# A minibinder against a 4-oxalocrotonate tautomerase-like protein

The starting design was a 64-residue helical minibinder: GRLTRPEQRALYEELAREEGLEPTLQEFFSYYVRYVGSDITEEEYRAYLREKLRKRAAEVRANQ

Its target was a 4-oxalocrotonate tautomerase-like domain-containing protein from Actinomycetes: MPVAHCHLVEGAYTPEQHRELLTAASCCYAEVLDSPIERVRAFVVRYHPDDVAVAGTLVGAGAPPAPDFTAIVLAGRPATQRQELAARFTDLIVDLLGAQRSLVRGQIVEVDPANWVIAGTAAATTRASEIAGRGGAAQTPS

Predicted structure:
Amino acid sequence: MPVAHCHLVEGAYTPEQHRELLTAASCCYAEVLDSPIERVRAFVVRYHPDDVAVAGTLVGAGAPPAPDFTAIVLAGRPATQRQELAARFTDLIVDLLGAQRSLVRGQIVEVDPANWVIAGTAAATTRASEIAGRGGAAQTPS
Amino acid sequence: GRLTRPEQRALYEELAREEGLEPTLQEFFSYYVRYVGSDITEEEYRAYLREKLRKRAAEVRANQ
């Protein structure tokens, strides 16, 4: 269940930049996690400039609007996928928002499938069904 | 030669239309995110896009 939260200072970026970032982040999740894009949600979480401090100085007082992200994935994915996701999200934020790379921060948050729900049902139940369905995959090397 | 994002987008739109496809933002970013942060050349990116777009165009025609 890929979910991205992009923590952005309100007014620092244009509506077009928001649209591009949310679209690109969704595509990034789908590519890196090999997951249908239909499973992805991506959000901008907006903050007033006086509600963000960077190195102890408010953005409203002149600090740069240092973007931050939280990327949520179900537990059980390889570390290489998580590292790639974090690296690509950073690259997208730098490229699409013009952010200074040294100021971009984020984290990957793993959620146990038993604790993530879709339509009131735990993702562990859905994931077990998907694994059972894939158990019939052909093994026919030449 | 590393392509900028506007150059990659212009190239995507050109090649999609050559295949008779309407370009979309989502499709562009599906190809763009593959190489974000890399030093892909124009020649390499063209080859990648042609492969992907010819496949998509063939799939569209097969579904008509």

Nothing was measured; all structures and binding outcomes are computational predictions.

The binder laid helix 2 across a helical surface of the target. Its Leu25, Phe29, Tyr32 and Val33, with Val36 in the following loop, covered a largely nonpolar patch including target Thr23, Ala24, Cys27, Cys28, Leu92 and Leu96. Around this patch, binder Arg5 and Arg9 on helix 1 and Arg34 on helix 2 formed salt bridges with target Asp95, Glu20 and Glu31, respectively.

Each candidate was made by mutating the template, meaning the best binder so far, and was compared with it.

## Helix 2 and the loops

For the Tyr32Thr candidate, binding was predicted to persist essentially unchanged. Tyrosine had rested on target Leu92 and hydrogen-bonded to Asp95, whereas the shorter threonine made no lasting contact. Binder Arg9 gained a salt bridge to target Glu16, among other shifts that may have offset the loss. The starting design remained the template.

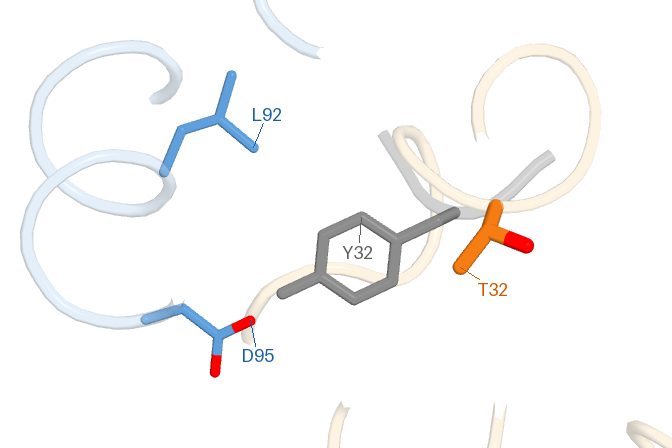
Tyr32Thr beside target Leu92 and Asp95, with the old side chain gray, the new one orange and target residues blue. Throughout, dashed lines are the polar contacts of just the one model drawn; the discussion ignores those that don't recur across predictions.

The Gln26Phe/Ser30Met/Gly37Lys candidate was expected to bind less tightly than the template. Binder Gln26 had leaned on target Ile37, while Ser30 and Gly37 only grazed target Cys27 and Asp91. Every mutation added bulk, so crowding was possible, but the complex was too uncertain to show a cause.

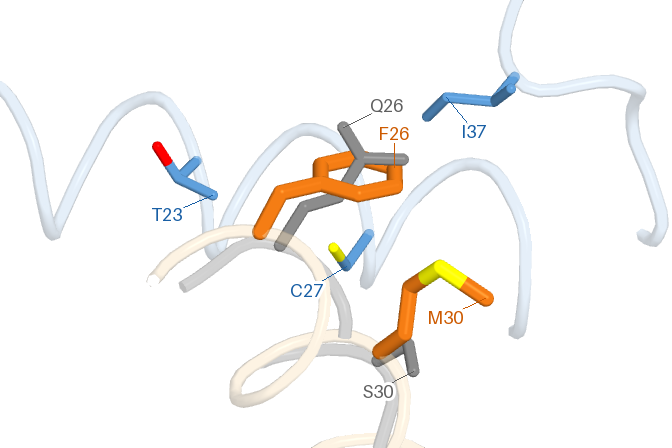
Gln26Phe and Ser30Met with target Thr23, Cys27 and Ile37.

For Gln26Trp/Arg34Asp/Val36Ile, the predicted affinity declined. No reliable binding arrangement emerged. Aspartate put a negative charge where binder Arg34 had paired with target Glu31, suggesting repulsion, although the larger side chains at positions 26 and 36 could also have contributed.

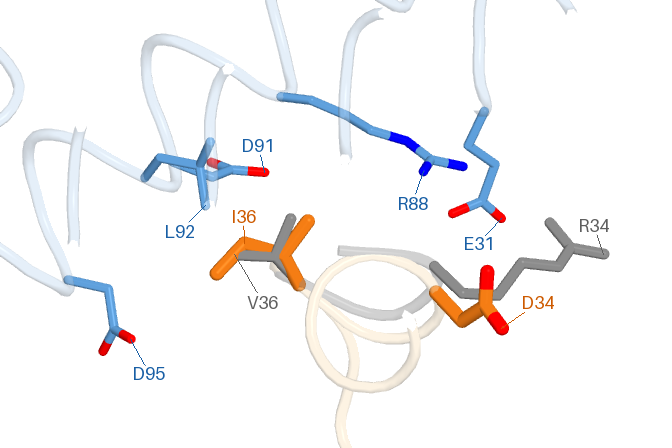
Val36Ile and Arg34Asp with target Glu31, Arg88, Asp91, Leu92 and Asp95.

With Tyr32His/Arg34Tyr/Val36Asn, computed binding came out weaker than for the template. Binder positions 32 and 36, which had both touched target Leu92, became more polar, and position 34 lost its charge. Poorer cover for that leucine was a plausible cost, but the candidate could not be placed with confidence.

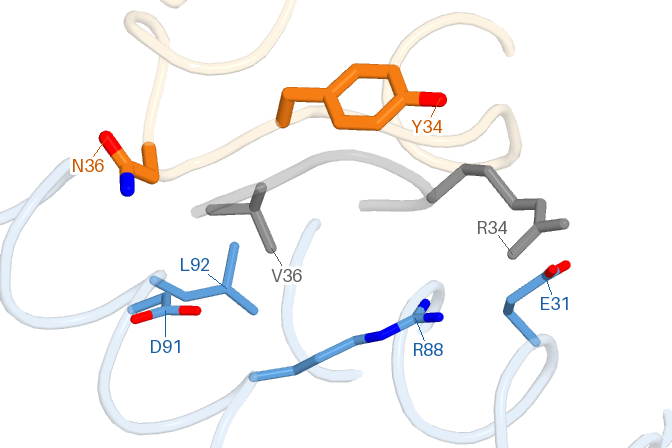
Val36Asn and Arg34Tyr overlaid on the template's pose, near target Glu31, Arg88, Asp91 and Leu92.

For Tyr32Phe, modelled binding stayed about the same. The ring still lay against target Leu92, but removing the hydroxyl ended the hydrogen bond to Asp95. That bond apparently added little, as is common where water can replace a partner.

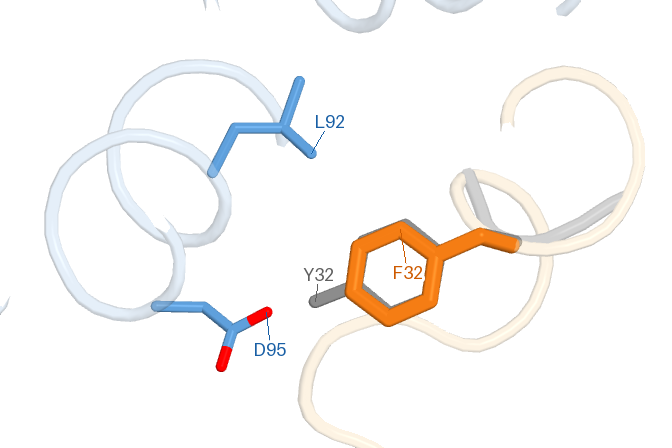
Tyr32Phe next to target Leu92 and Asp95.

The Arg34Asn candidate was expected to bind about as well as the template. Arginine had paired with target Glu31 while sitting near the like-charged target Arg88; neutral asparagine hydrogen-bonded to Arg88 instead. Lost attraction and relieved repulsion may have roughly cancelled, and the mutation was not kept.

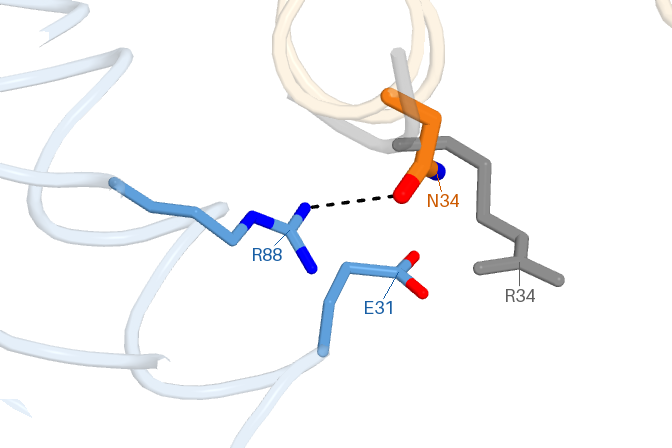
Arg34Asn with target Glu31 and Arg88.

For Thr4Ser/Leu25Gly/Val36Phe, the computed affinity fell. Glycine removed the side chain that had lain on target Arg19 and Thr23, and it tends to loosen helices. Phenylalanine may also have been too large for valine's place against target Asp91 and Leu92. Without a dependable model of the complex, neither explanation could be checked.

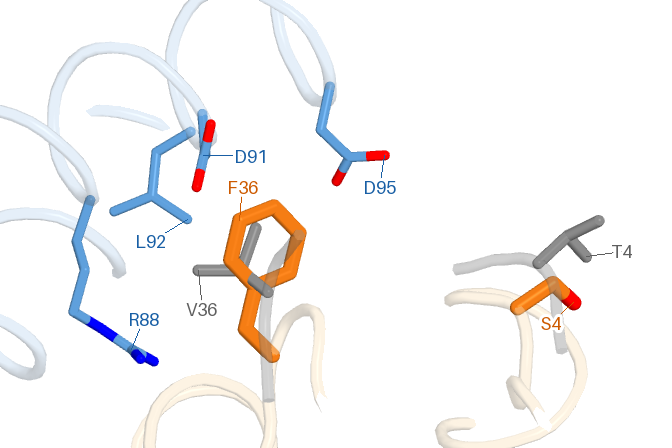
Val36Phe and Thr4Ser, shown with target Arg88, Asp91, Leu92 and Asp95.

## Position 29 and its surroundings

With Glu18Ala/Gln26Leu/Phe29Met, predicted binding came out stronger than for the template. Binder Leu26 met target Thr23, where glutamine had touched Ile37. Binder Met29 kept phenylalanine's contacts with target Glu20, Thr23 and Ala24 but gave up Cys27 and Leu96, and binder Tyr32 now reached that leucine. Position 18 on helix 1 stayed out of contact. Flexible nonpolar side chains may have fitted better around target Thr23, though no mutation could be credited individually. This candidate became the template.

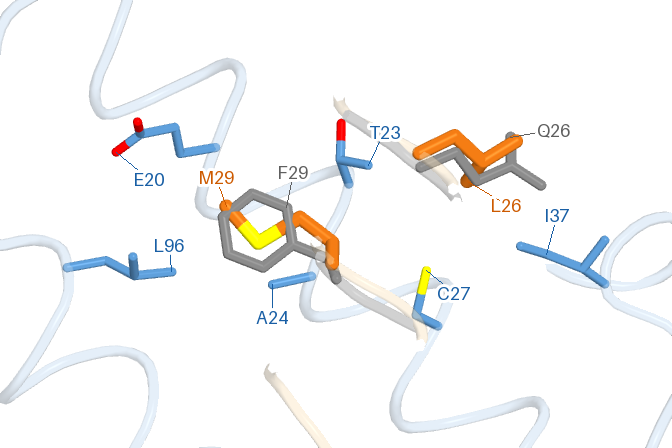
Phe29Met and Gln26Leu with target Glu20, Thr23, Ala24, Cys27, Ile37 and Leu96.

For Arg5His/Met29Phe/Gly37Lys, binding was predicted to deteriorate. Histidine hydrogen-bonded to target Glu20 but lacked arginine's salt bridges to Glu20 and Asp95 and its bond to the Asp95 backbone. Phenylalanine regained target Cys27 and Leu96, while lysine paired with target Glu84 at the price of approaching Arg88. Poorer charge matching was a possible cause, as was reduced packing by binder Val33 and Val36.

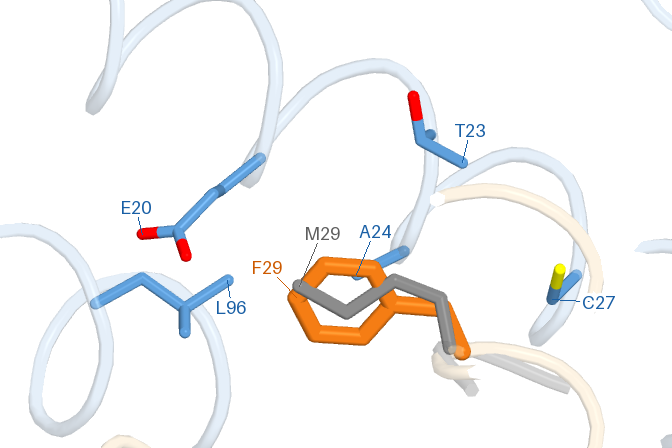
Met29Phe among target Glu20, Thr23, Ala24, Cys27 and Leu96.

The Arg5Val/Met29Ile/Tyr32Pro candidate was expected to bind far less tightly than the template. Its position on the target was unresolved. Valine could not reproduce the salt bridges of binder Arg5, isoleucine branches close to the backbone, and proline probably distorted helix 2 where it faced target Leu92 and Leu96.

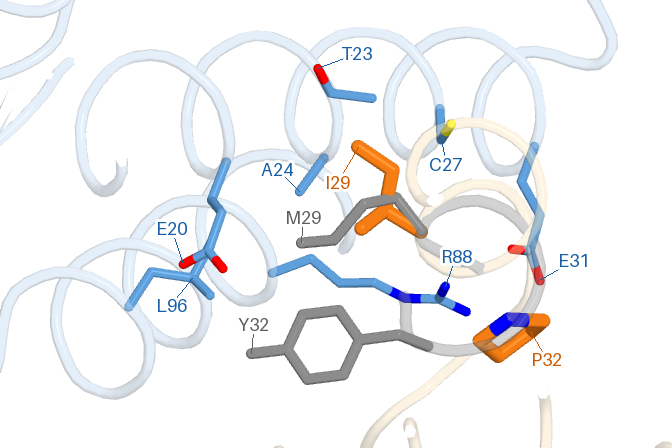
Met29Ile and Tyr32Pro overlaid on the template's pose, with target residues including Thr23, Ala24, Cys27 and Leu96.

## In and around the contact face

For Glu27Asp, the predicted affinity improved. This helix 2 residue kept its charge and shortened by one carbon, with no persistent target contact before or after. The contacts did not explain the gain. Asp27 was carried into the template.

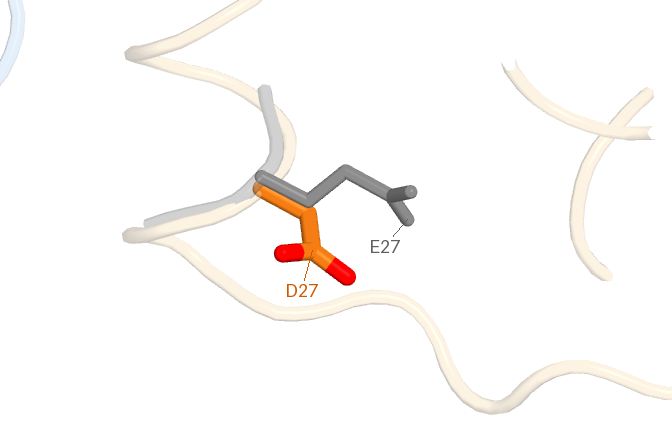
Glu27Asp on the binder, with no target residue near enough to draw.

With Thr4Ser, modelled binding came out weaker than for the template. Neither side chain engaged the target from this loop ahead of helix 1. Binder Arg34 was no longer close to target Arg88, but that offered no evident reason for a loss.

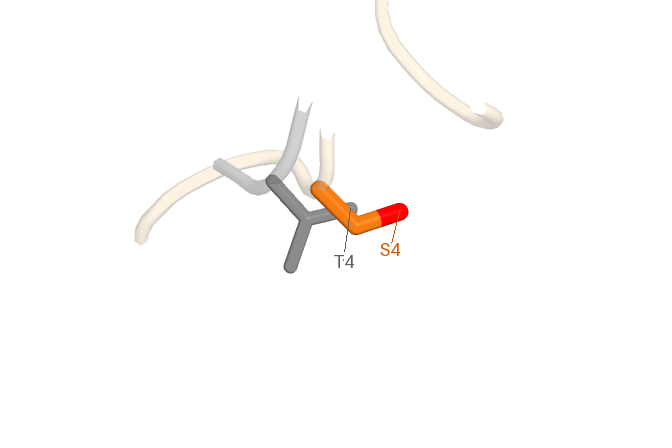
Thr4Ser on the binder, with no target residue in drawing range.

For Thr4Ser/Met29Phe/Val60Ala, binding was predicted to worsen. Phenylalanine added target Leu96 to methionine's contacts, while binder Ser30 lost its hold on target Cys27. Position 4 and helix 3 position 60 stayed off the target. Since Thr4Ser alone had been unfavorable, the decline could not be pinned on the ring.

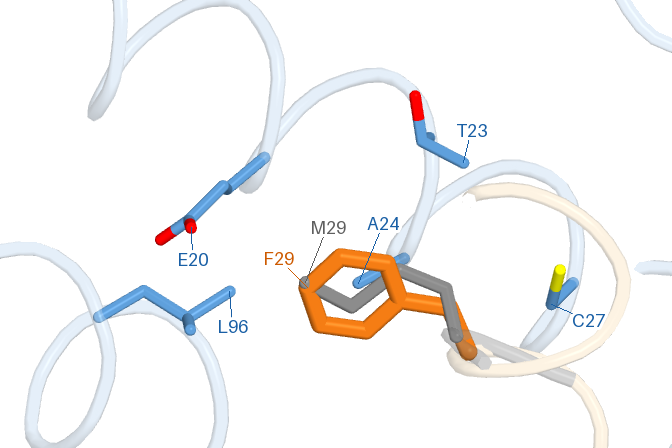
Met29Phe facing target Glu20, Thr23, Ala24, Cys27 and Leu96.

## The patch around target Cys27 and Leu92

The Leu26Ile/Ser30Gln/Val33Leu candidate was expected to bind more weakly than the template. Isoleucine reached target Ile37 as well as Thr23, glutamine stayed on target Cys27, and leucine exchanged target Ala24 for Leu92. Binder Arg34 lost both its salt bridge to target Glu31 and its proximity to Arg88. The larger residues at 30 and 33 may have shifted the helix, so that added packing did not mean a better fit.

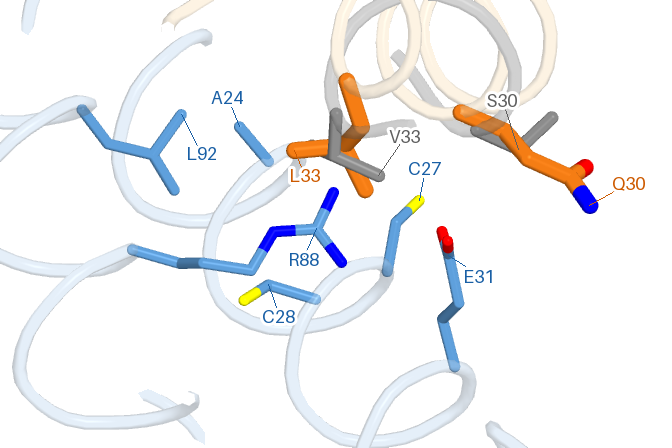
Val33Leu and Ser30Gln with target Ala24, Cys27, Cys28, Glu31, Arg88 and Leu92.

For Met29Tyr/Tyr32Asn/Arg34Tyr, the computed affinity dropped sharply. A rigid ring replaced the methionine against target Ala24, a small polar group replaced the ring over target Leu92 and Leu96, and target Glu31 lost its charged partner. These changes may have compounded, but no trustworthy complex was obtained.

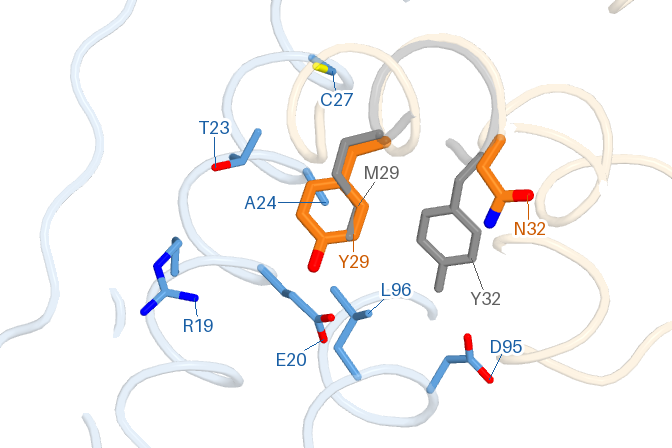
Met29Tyr and Tyr32Asn overlaid on the template's pose, with target residues including Glu20, Thr23, Ala24, Asp95 and Leu96.

With Ser30Trp, predicted binding came out far weaker than for the template. Serine had sat against target Cys27; tryptophan kept that contact and extended to target Ala30 and Ile37. Despite touching more of the target, the bulky ring probably kept helix 2 from seating comfortably.

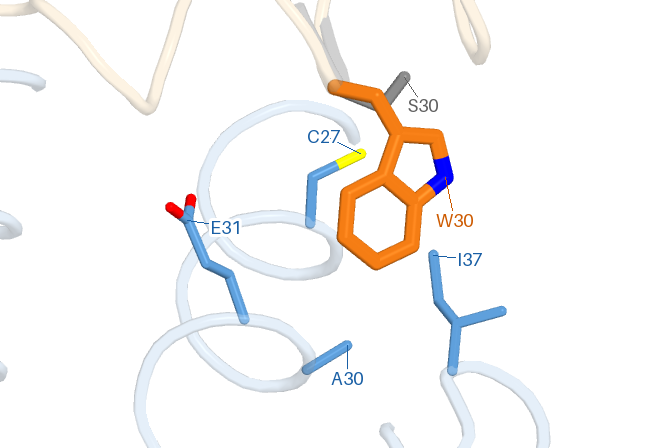
Ser30Trp with target Cys27, Ala30, Glu31 and Ile37.

For Ser30Glu/Tyr32Glu/Val33Leu, binding was predicted to deteriorate greatly. The glutamates brought negative charge to positions that had covered target Cys27, Leu92 and Leu96, on a surface already bordered by acids. Repulsion and the cost of burying charge were plausible causes, although the placement was too doubtful to reveal new contacts or the role of Val33Leu.

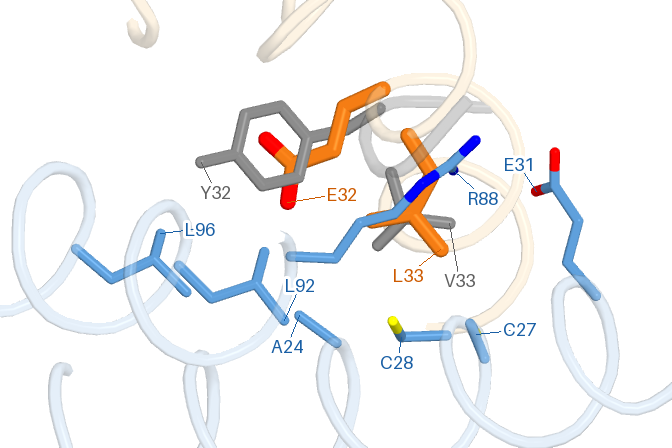
Val33Leu and Tyr32Glu overlaid on the template's pose, with target residues including Cys27, Cys28, Glu31, Leu92 and Leu96.

The Arg2Pro/Thr4Ser/Tyr32Phe candidate was expected to bind more tightly than the template. Phenylalanine stayed on target Leu92, left Leu96, and lay against Asp95 in place of hydrogen-bonding to it. Binder Arg5 gained packing on target Asp95, and binder Val33 on target Leu92. Positions 2 and 4 made no lasting contact. In earlier templates Tyr32Phe alone had been neutral and Thr4Ser unfavorable, so the gain may have come from proline or from the combination. All three mutations were kept.

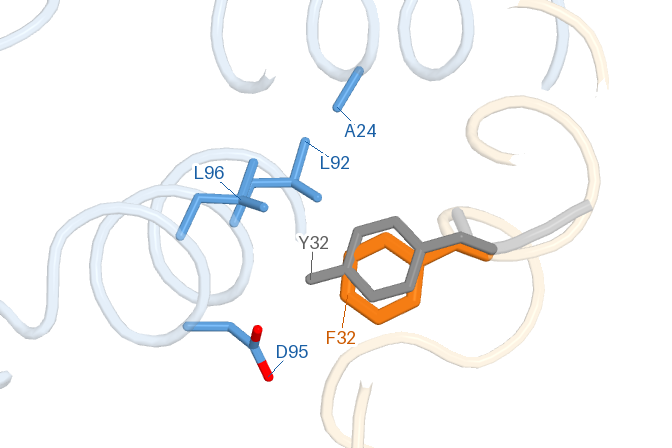
Tyr32Phe with target Ala24, Leu92, Asp95 and Leu96.

## The whole interface

The best design overall carried Arg2Pro/Thr4Ser/Glu18Ala/Gln26Leu/Glu27Asp/Phe29Met/Tyr32Phe. Its interface was modelled with confidence, and its predicted binding was far better than that of the starting design.

Its sequence was: GPLSRPEQRALYEELARAEGLEPTLLDFMSYFVRYVGSDITEEEYRAYLREKLRKRAAEVRANQ

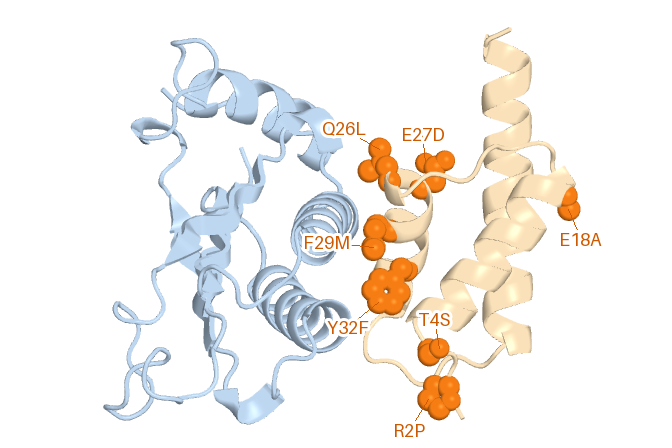
The final complex, with the target pale blue, the binder pale orange and side chains that differ from the start as orange spheres.

The predictions favored a nonpolar stripe of moderately sized side chains along helix 2. Binder Leu25, Leu26 and Met29 gathered around target Thr23, binder Val33 covered target Ala24, Cys27 and Cys28, and binder Phe32 and Val36 joined it on target Leu92. Designs with methionine at 29 fared better than those with phenylalanine, though that swap was never made alone. Position 32 tolerated phenylalanine or even threonine in the starting design, whereas position 30 appeared to need a small residue such as serine.

At the edge, the favored designs kept binder Arg5 and Arg9 against the target's acidic Glu20, with Arg5 also reaching target Asp95. Binder position 34 accepted arginine or asparagine. Residues without target contacts mattered too, as the preference for aspartate at binder position 27 showed.

The clearest thing to avoid was a bulky ring at binder position 30. On the less direct evidence of combined mutations, the predictions also disfavored acidic residues at 30, 32 or 34, glycine or proline within helix 2, and replacement of binder Arg5, Val33 or Val36.